# An antibody against a YlxR domain protein

The surface that this antibody covered was mostly helical, acidic at one end and running through a histidine and an arginine to a hydrophobic patch at the other. It belonged to a YlxR domain-containing protein from Bacilli.

Target sequence: MKPRKIPMRKDIVTGEMVPKKELVRIVRTPEGNVILDPSNRANGRGAYISLSVDVAETAKKKRIFDKVFETKLEEQFYDELIAYVDHQAARKELFGDAK

Starting antibody Fv: VH: QVQLQQSDAELVKPGASVKISCKASGYTSTQLIMHWAKQKPEQGLEWIGYINLRSGSSKYNEKFKGKATLTADKSSSTAYMQLNSLTSEDSAVYFCKRSWFGHWGQGTTLTVSS VL: DIQMTQSPASLSVSVGETVTITCRASENIYGELAWYQQKQGKSPQLLVYAASRLKDGVPSRFSGSGSGTQYSLKINSLQSEDFGSYYCQHDYNSPLTFGGGTRLEIK

In silico complex, binder last:
Amino acid sequence: MKPRKIPMRKDIVTGEMVPKKELVRIVRTPEGNVILDPSNRANGRGAYISLSVDVAETAKKKRIFDKVFETKLEEQFYDELIAYVDHQAARKELFGDAK
Amino acid sequence: QVQLQQSDAELVKPGASVKISCKASGYTSTQLIMHWAKQKPEQGLEWIGYINLRSGSSKYNEKFKGKATLTADKSSSTAYMQLNSLTSEDSAVYFCKRSWFGHWGQGTTLTVSS
Amino acid sequence: DIQMTQSPASLSVSVGETVTITCRASENIYGELAWYQQKQGKSPQLLVYAASRLKDGVPSRFSGSGSGTQYSLKINSLQSEDFGSYYCQHDYNSPLTFGGGTRLEIK
């Protein structure tokens, strides 16, 4: 029996390929909104970063998602992303699992 | 073990200000965001806002803008919430909370009495 | 802002009964929902996170379910220590709003 292939996506901040379940997806929907997508199923063009506070802070500093989605994002979007990632990283550290 | 220790109960007069502290101790990883909540008797829980202990960046529930001011001292892992222009409506138990799954402070009871 | 509508507001039940508490979000919260139990004079304690994940040490008679905008906490075969207040809270985005709470009392 062959091992199952683990879905991998590129962390757009680090450039590294990371298992999809260890990432958070940001999506630009067809309506043009940029949102956090915990389901990985929202329609639109997605971009991923690792569940790491340092990576999320770097994304804010470099305004990576503004470039990727070709739109200006409010600083609030990045602050909320950092808060979400902090929460998810704490969950993983405490319980040792992804969702 | 991570603990959130809040400052003692306060009894204050209307118009005063109070500053409630919340010190995190024990484990330091993932202690970036501190949340605050208010609980009045019979009215349930309200989210006040959060502060990022590393950057000092904060976000407020619109209801609490101007009432609450969140600050932090990252060297001591302590968050503070100042409540201004106190009225009897501010009498409540106030909690700090970490993202770390149900880690709440013990609560600080504030009584505003004329 | 995402509103959380929790029901019922109170419930008077006997030991051994099964109870379901519901929370409805005004918009999709993608399963980012926690359930808390609060005893009088105490801080809330986490029961369920991510809608359905039981925190370690919580009795298996508790279970969470739901997705999208509809979520439930079920308590099978109530024990005397289960009486108190229950709250849902979404943790998808700010503000992290709470449900109105459910007071569970002995009949």
């Amino acid at each position: 029996m062959k091992p199952r292939k683990i879905p991998m996506r590129k962390d757009i901040v680090t450039g590294e390929m990371v298992p999809k379940k260890e990432l958070v997806r940001i999506v630009r929907t067809p309506e043009g909104n940029v949102i956090l997508d915990p389901s990985n199923r929202a329609n639109g063009r997605g971009a991923y970063i690792s569940l790491s506070v340092d990576v999320a802070e770097t994304a804010k500093k470099k305004r990576i998602f503004d470039k990727v989605f070709e739109t200006k994002l409010e600083e609030q979007f990045y602050d909320e992303l950092i808060a979400y990632v902090d929460h998810q990283a704490a969950r993983k550290e405490l319980f040792g699992d992804a969702k | 073990q991570v603990q959130l220790q809040q400052s003692d109960a306060e009894l204050v007069k209307p118009g005063a200000s109070v500053k409630i502290s919340c010190k995190a101790s024990g484990y330091t990883s993932t202690q970036l965001i501190m949340h605050w909540a208010k609980q009045k008797p019979e009215q349930g829980l309200e989210w006040i806002g959060y502060i990022n202990l590393r950057s000092g960046s904060s976000k407020y529930n619109e209801k609490f803008k101007g009432k609450a001011t969140l600050t932090a001292d990252k060297s001591s892992s302590t968050a503070y919430m100042q409540l201004n222009s106190l009225t009897s409506e501010d009498s409540a138990v106030y909690f700090c909370k970490r993202s770390w799954f149900g880690h709440w402070g013990q609560g600080t009871t504030l009584t505003v009495s004329s | 802002d995402i509103q959380m509508t929790q029901s019922p507001a109170s419930l008077s039940v006997s030991v051994g009964e099964t109870v379901t508490i519901t929370c409805r979000a005004s918009e999709n919260i993608y399963g980012e929902l926690a359930w808390y139990q609060q005893k009088q004079g105490k801080s809330p304690q986490l029961l369920v996170y991510a809608a359905s994940r039981l925190k370690d040490g919580v009795p298996s008679r508790f279970s969470g379910s739901g997705s999208g905008t509809q979520y439930s906490l079920k308590i099978n075969s109530l024990q005397s220590e289960d009486f108190g207040s229950y709250y849902c809270q979404h943790d998808y985005n700010s503000p992290l709003t709470f449900g109105g709470g459910t007071r569970l009392e002995i009949k």

Every structure and effect described here was computed, with a prediction model's assessment of the interface standing in for measurement. Antibody residues are marked HC (heavy chain) or LC (light chain) and numbered sequentially along each chain; unmarked residues are the target's. Each variant was built on and compared with the working design, the best so far.

## The light chain edge and the second heavy loop

We begin with LC Tyr30 to Ile, LC Tyr49 to Val and LC Arg53 to Lys, which left the modelled chance of binding about the same. LC Ile30 still lay against Pro38 and Ser39. The smaller LC Val49, in the framework, lost Arg91 but kept Phe95, which LC Lys53 also reached. Gains and losses may have balanced, and the starting design stayed.

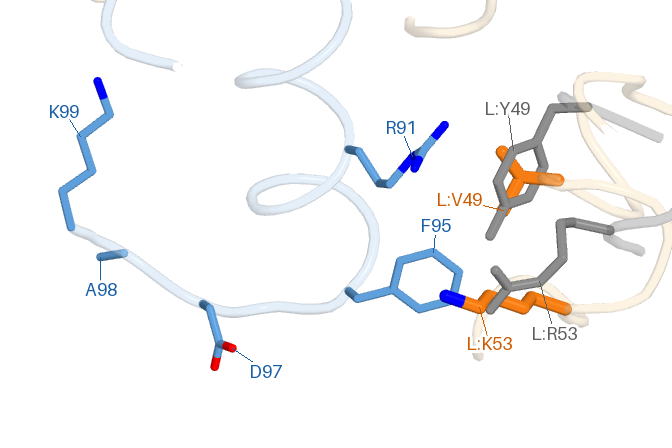
LC Tyr49 to Val and LC Arg53 to Lys near Arg91 and Phe95, with old side chains gray, new ones orange and target residues blue. Throughout, dashed lines are the polar contacts of just the one model drawn; only those that persist from model to model count as bonds in the text.

HC Tyr50 to Arg, HC Arg54 to Met and LC Asn93 to Tyr made binding far less likely, by the model. No reliable placement emerged. In CDR-H2, HC Tyr50 had hydrogen-bonded to Glu80, and HC Arg54 had formed salt bridges with Asp54 and Glu57. Neutral methionine could not replace those bridges, which was one plausible cost.

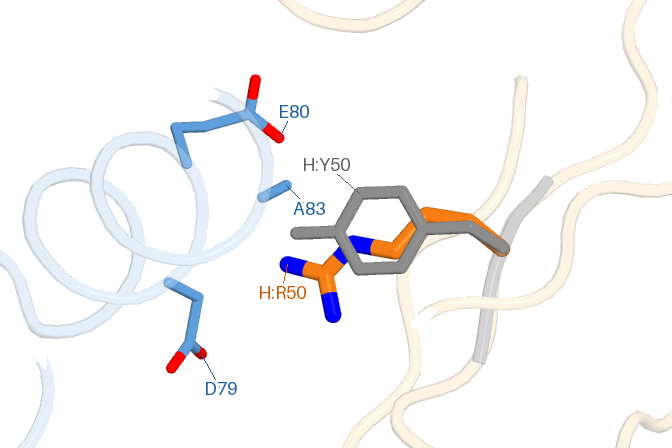
HC Tyr50 to Arg, overlaid on the earlier pose beside Asp79, Glu80 and Ala83.

## The centre of the helical face

With HC Trp100 to Pro and HC Phe101 to Glu, both in CDR-H3, the model judged binding more likely. The tryptophan had rested on Ala90, whereas the compact proline fitted against His87, Ala90, Arg91 and Phe95. HC Glu101 traded the phenylalanine's contact with Leu94 for a hydrogen bond to His87 and a salt bridge with Arg91. Shape and charge may both have helped, and this became the working design.

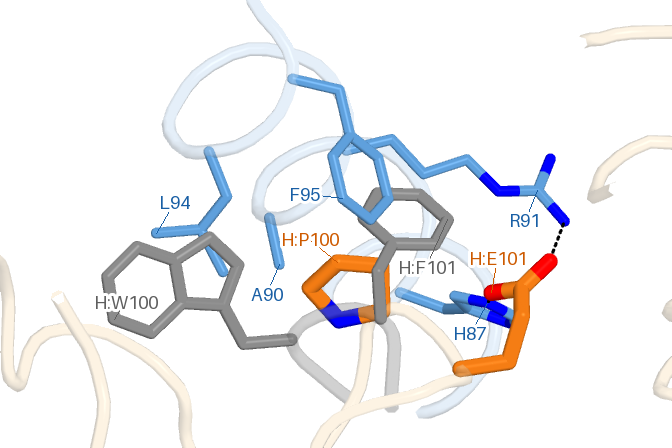
HC Trp100 to Pro and HC Phe101 to Glu among His87, Ala90, Arg91, Leu94 and Phe95.

Next came HC Pro100 to Asp, LC Glu32 to Asp and LC Asp91 to Gln, a combination predicted to be far less likely to bind. Its position on the target was uncertain. Both light chain acids had paired with Arg91, so shortening one and neutralizing the other may have disrupted that pairing, just as the proline's packing was removed.

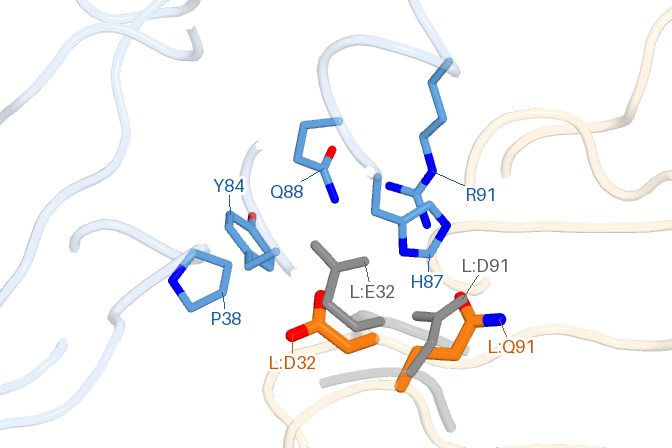
LC Glu32 to Asp and LC Asp91 to Gln, overlaid on the earlier pose near Tyr84, His87 and Arg91.

HC Thr28 to Gln with LC Glu32 to Arg sharply lowered the predicted likelihood of binding. The model could not settle on a pose. HC Thr28 had hydrogen-bonded to Glu93, while LC Glu32 had bonded to Tyr84 and paired with Arg91. Reversing that charge presumably set two arginines against each other.

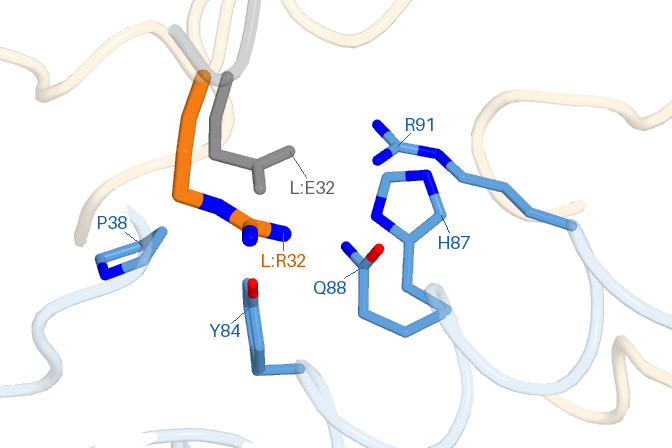
LC Glu32 to Arg, overlaid on the earlier pose near Tyr84, Gln88 and Arg91.

A variant carrying HC Arg54 to Tyr, HC Glu101 to Pro and LC Ser94 to Gly was much less likely to bind, by the model. It gave up salt bridges to Asp54, Glu57 and Arg91, along with hydrogen bonds to Glu80. The antibody shifted, and new bridges from HC Arg98 to Asp86 and Glu93 apparently did not compensate.

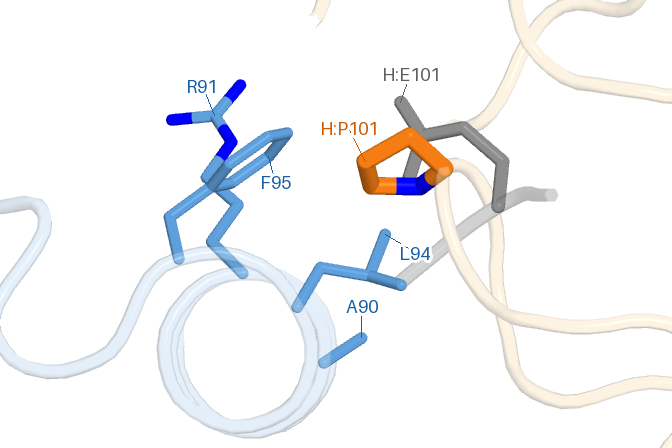
HC Glu101 to Pro near Arg91 and Leu94, with the old binder laid onto the new pose.

After HC Pro100 to Thr and LC Tyr92 to Asn, binding again looked far less likely to the model. Threonine only grazed the surface that proline had fitted. In CDR-L3, asparagine lost the tyrosine's packing on Leu36 and Pro38 and its hydrogen bond to the Leu36 backbone. Two separate patches had loosened together.

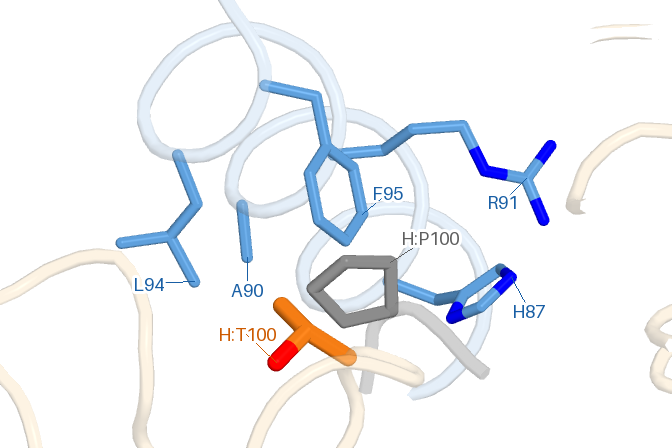
HC Pro100 to Thr beside His87, Ala90, Arg91 and Leu94.

For HC Tyr50 to Ile, HC Arg54 to Leu and LC Asp91 to Phe, the model found binding far less likely. It offered no dependable structure. Hydrophobic side chains had replaced partners of Glu80, Asp54, Glu57 and Arg91, which probably suited those charged residues poorly.

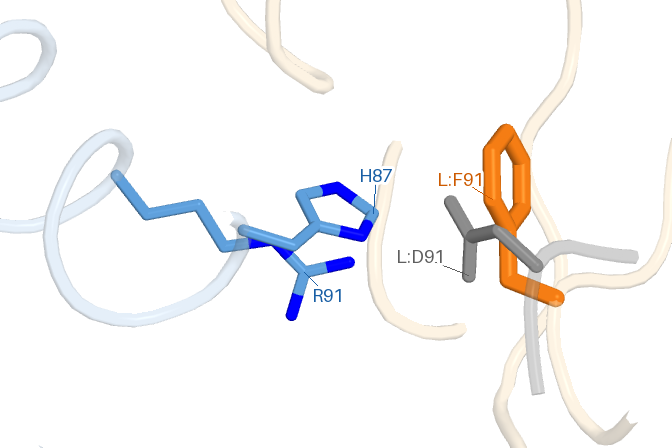
LC Asp91 to Phe, overlaid on the earlier pose beside His87 and Arg91.

## Around Asp86 and Asp79

HC Gln31 to Arg, LC Gly31 to Asn and LC Asn93 to Gly made the antibody more likely to bind, by the model. In CDR-H1, the arginine kept the glutamine's contact with Ala90 and added a salt bridge to Asp86. The light chain changes scarcely involved the target. Elsewhere, HC Lys59 paired with Glu80, while hydrogen bonds to Glu93 and from HC Glu101 to His87 disappeared. Better charge matching was a plausible reason, though no change was tested alone, and all three were carried forward.

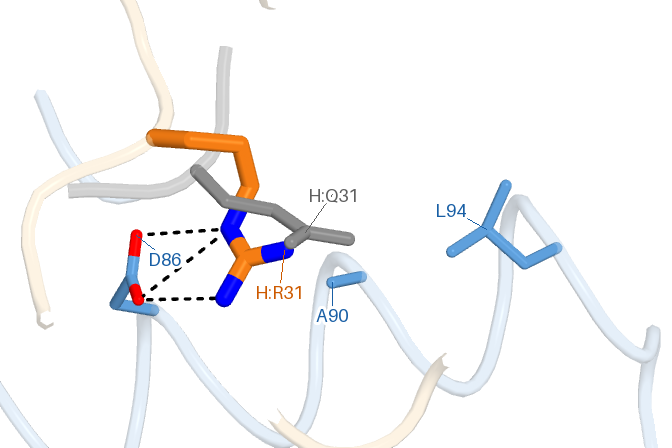
HC Gln31 to Arg near Asp86, Ala90 and Leu94.

The model rated HC Arg31 to Ala, HC Leu32 to Arg and HC Ser57 to Glu as less likely to bind. Alanine lost the bridge to Asp86. HC Arg32 supplied bridges to Asp86 and Glu93, but surrendered the leucine's packing on Val53. HC Glu57 brought a negative charge close to Asp79, where serine had packed, and repulsion may have added to the cost.

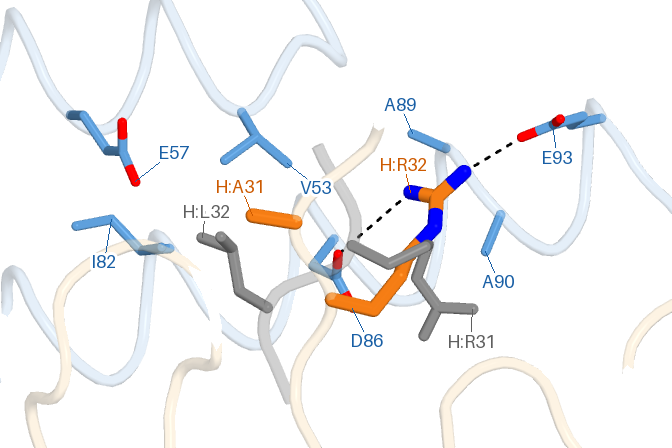
HC Leu32 to Arg and HC Arg31 to Ala near Val53, Asp86, Ala90 and Glu93.

HC Arg31 to Lys and HC Ser57 to Asn left a variant far less likely to bind, in the model's view. Despite its positive charge, lysine made no lasting contact, and asparagine only brushed Lys60 and Asp79. The contacts did not fully explain so large a drop, since HC Glu101 regained bonds to His87 and Arg91.

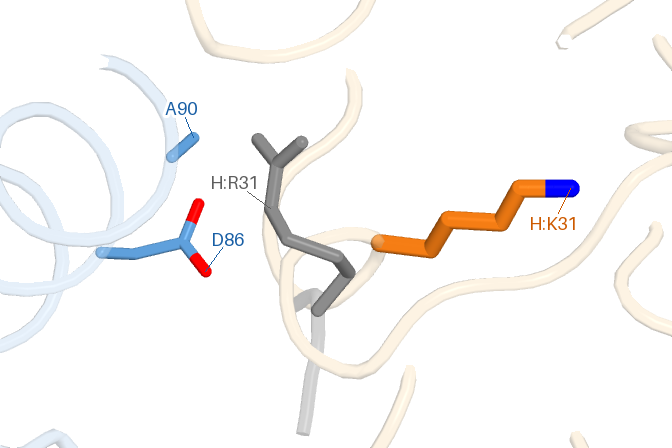
HC Arg31 to Lys beside Asp86 and Ala90.

## The heavy loops along the helix

With HC Ser57 to Arg, HC Pro100 to Arg and LC Tyr92 to Phe, the predicted chance of binding fell steeply. HC Arg57 paired with Asp79 but approached Lys60, and HC Arg100 lay close to Arg91. LC Phe92 retained the contact with Pro38. The pose moved, perhaps because of the two like-charge encounters.

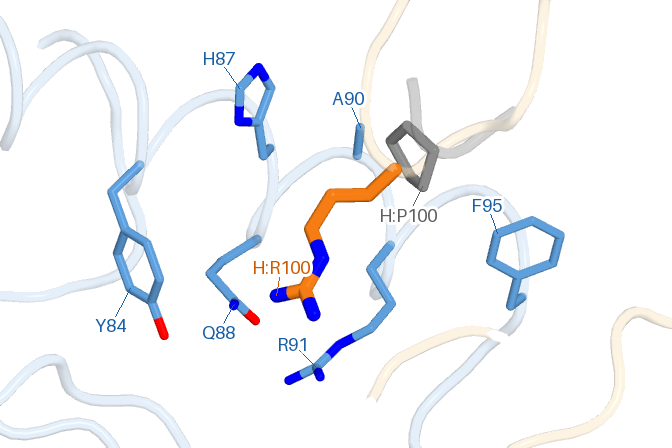
HC Pro100 to Arg near His87, Ala90 and Arg91.

HC Ile33 to Lys together with HC Pro100 to His was also predicted to be far less likely to bind. No trustworthy pose was found. The isoleucine had packed on Ala83 and Asp86, so both changes put larger, polar groups into closely fitted places.

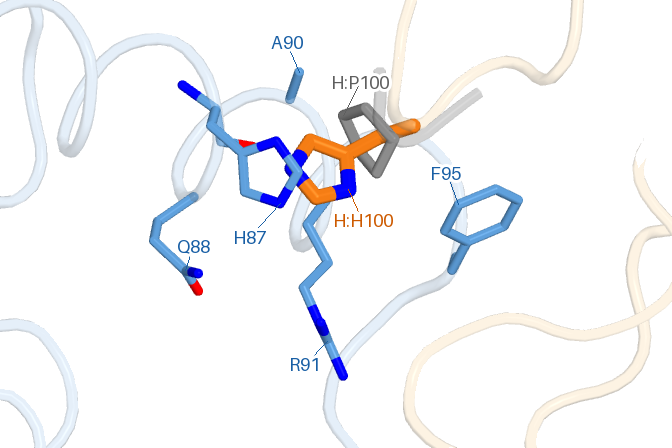
HC Pro100 to His, overlaid on the earlier pose near His87, Ala90 and Arg91.

Combining HC Ile33 to Gln, HC Ser57 to Asn and HC Pro100 to Phe made binding much less likely, by the model. The arrangement was again unresolved. Side chains that had lain against Ala83, Asp79 and Ala90 were all replaced, so the cause could not be singled out.

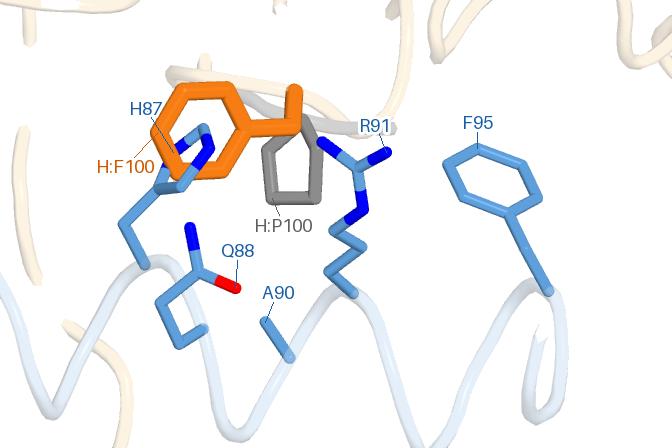
HC Pro100 to Phe, overlaid on the earlier pose near His87, Arg91 and Phe95.

HC Arg31 to His, HC Leu32 to Lys and HC Arg54 to Tyr gave a far lower modelled likelihood of binding. HC Lys32 still touched Val53, but the histidine and tyrosine found no stable partners. Losing the arginines' bridges to Asp86, Asp54 and Glu57 probably mattered.

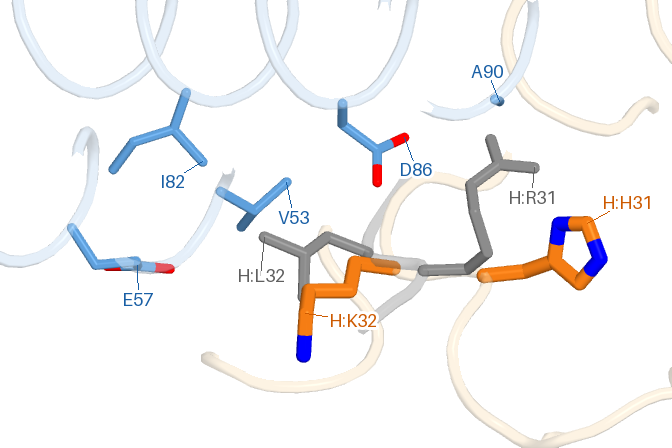
HC Leu32 to Lys and HC Arg31 to His near Val53, Glu57 and Asp86.

HC Arg31 to Trp, HC Ser57 to Phe and HC Pro100 to Met produced an antibody that the model considered far less likely to bind. Tryptophan merely skimmed Asp86 and Glu93, phenylalanine stayed on Asp79, and methionine kept only His87 of the proline's partners. Added hydrophobic bulk apparently replaced neither the salt bridge nor the fit.

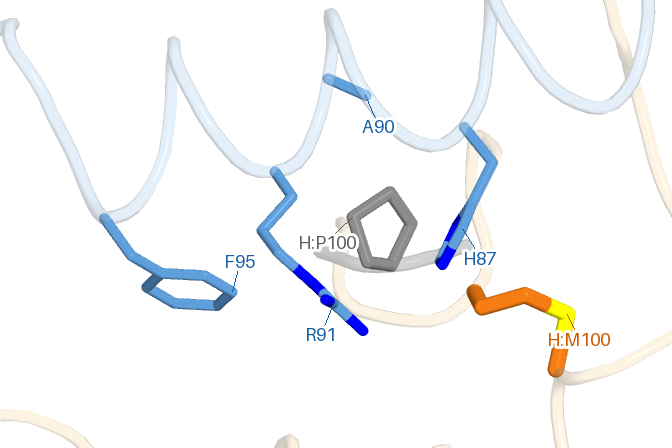
HC Pro100 to Met near His87, Ala90 and Arg91.

## The whole interface

The best design overall carried HC Gln31 to Arg, HC Trp100 to Pro, HC Phe101 to Glu, LC Gly31 to Asn and LC Asn93 to Gly. By the model, it was far more likely to bind than the start, and its interface was predicted with confidence.

Its sequence: VH: QVQLQQSDAELVKPGASVKISCKASGYTSTRLIMHWAKQKPEQGLEWIGYINLRSGSSKYNEKFKGKATLTADKSSSTAYMQLNSLTSEDSAVYFCKRSPEGHWGQGTTLTVSS VL: DIQMTQSPASLSVSVGETVTITCRASENIYNELAWYQQKQGKSPQLLVYAASRLKDGVPSRFSGSGSGTQYSLKINSLQSEDFGSYYCQHDYGSPLTFGGGTRLEIK

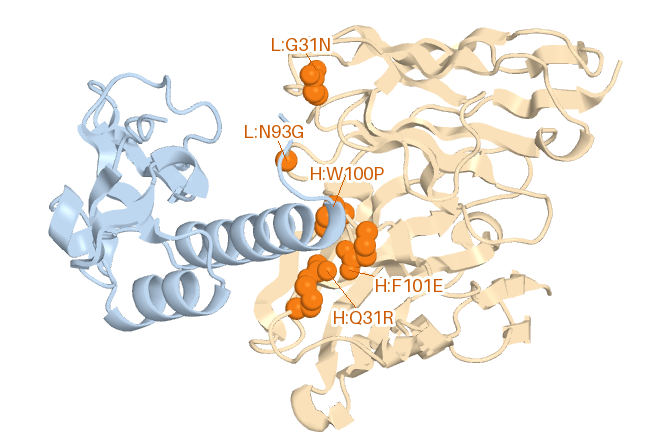
The final complex, with the target pale blue, the binder pale orange and side chains that differ from the start shown as orange spheres.

The predictions favored positive partners for the target's acids: HC Arg31 at Asp86, HC Arg54 at Asp54 and Glu57, and HC Lys59 at Glu80. Opposite Arg91 and His87, they favored the acids LC Glu32 and LC Asp91. HC Glu101 lay against Leu94, its bridge to Arg91 coming and going between designs.

For packing, they favored compact HC Pro100 against His87, Ala90 and Arg91, aliphatic HC Leu32 and HC Ile33 on Val53 and Ala83, and small HC Ser57 at Asp79. The rings of HC Tyr50 and LC Tyr92 covered Ala83 and Pro38, while the light chain edge near Phe95 tolerated change.

Because changes always came in groups, each preference remained an inference. The predictions argued against placing positive charge beside Arg91, placing an acid beside Asp79, exchanging salt bridges for hydrophobic bulk, and replacing HC Pro100 or HC Arg31, even with lysine in the arginine's case.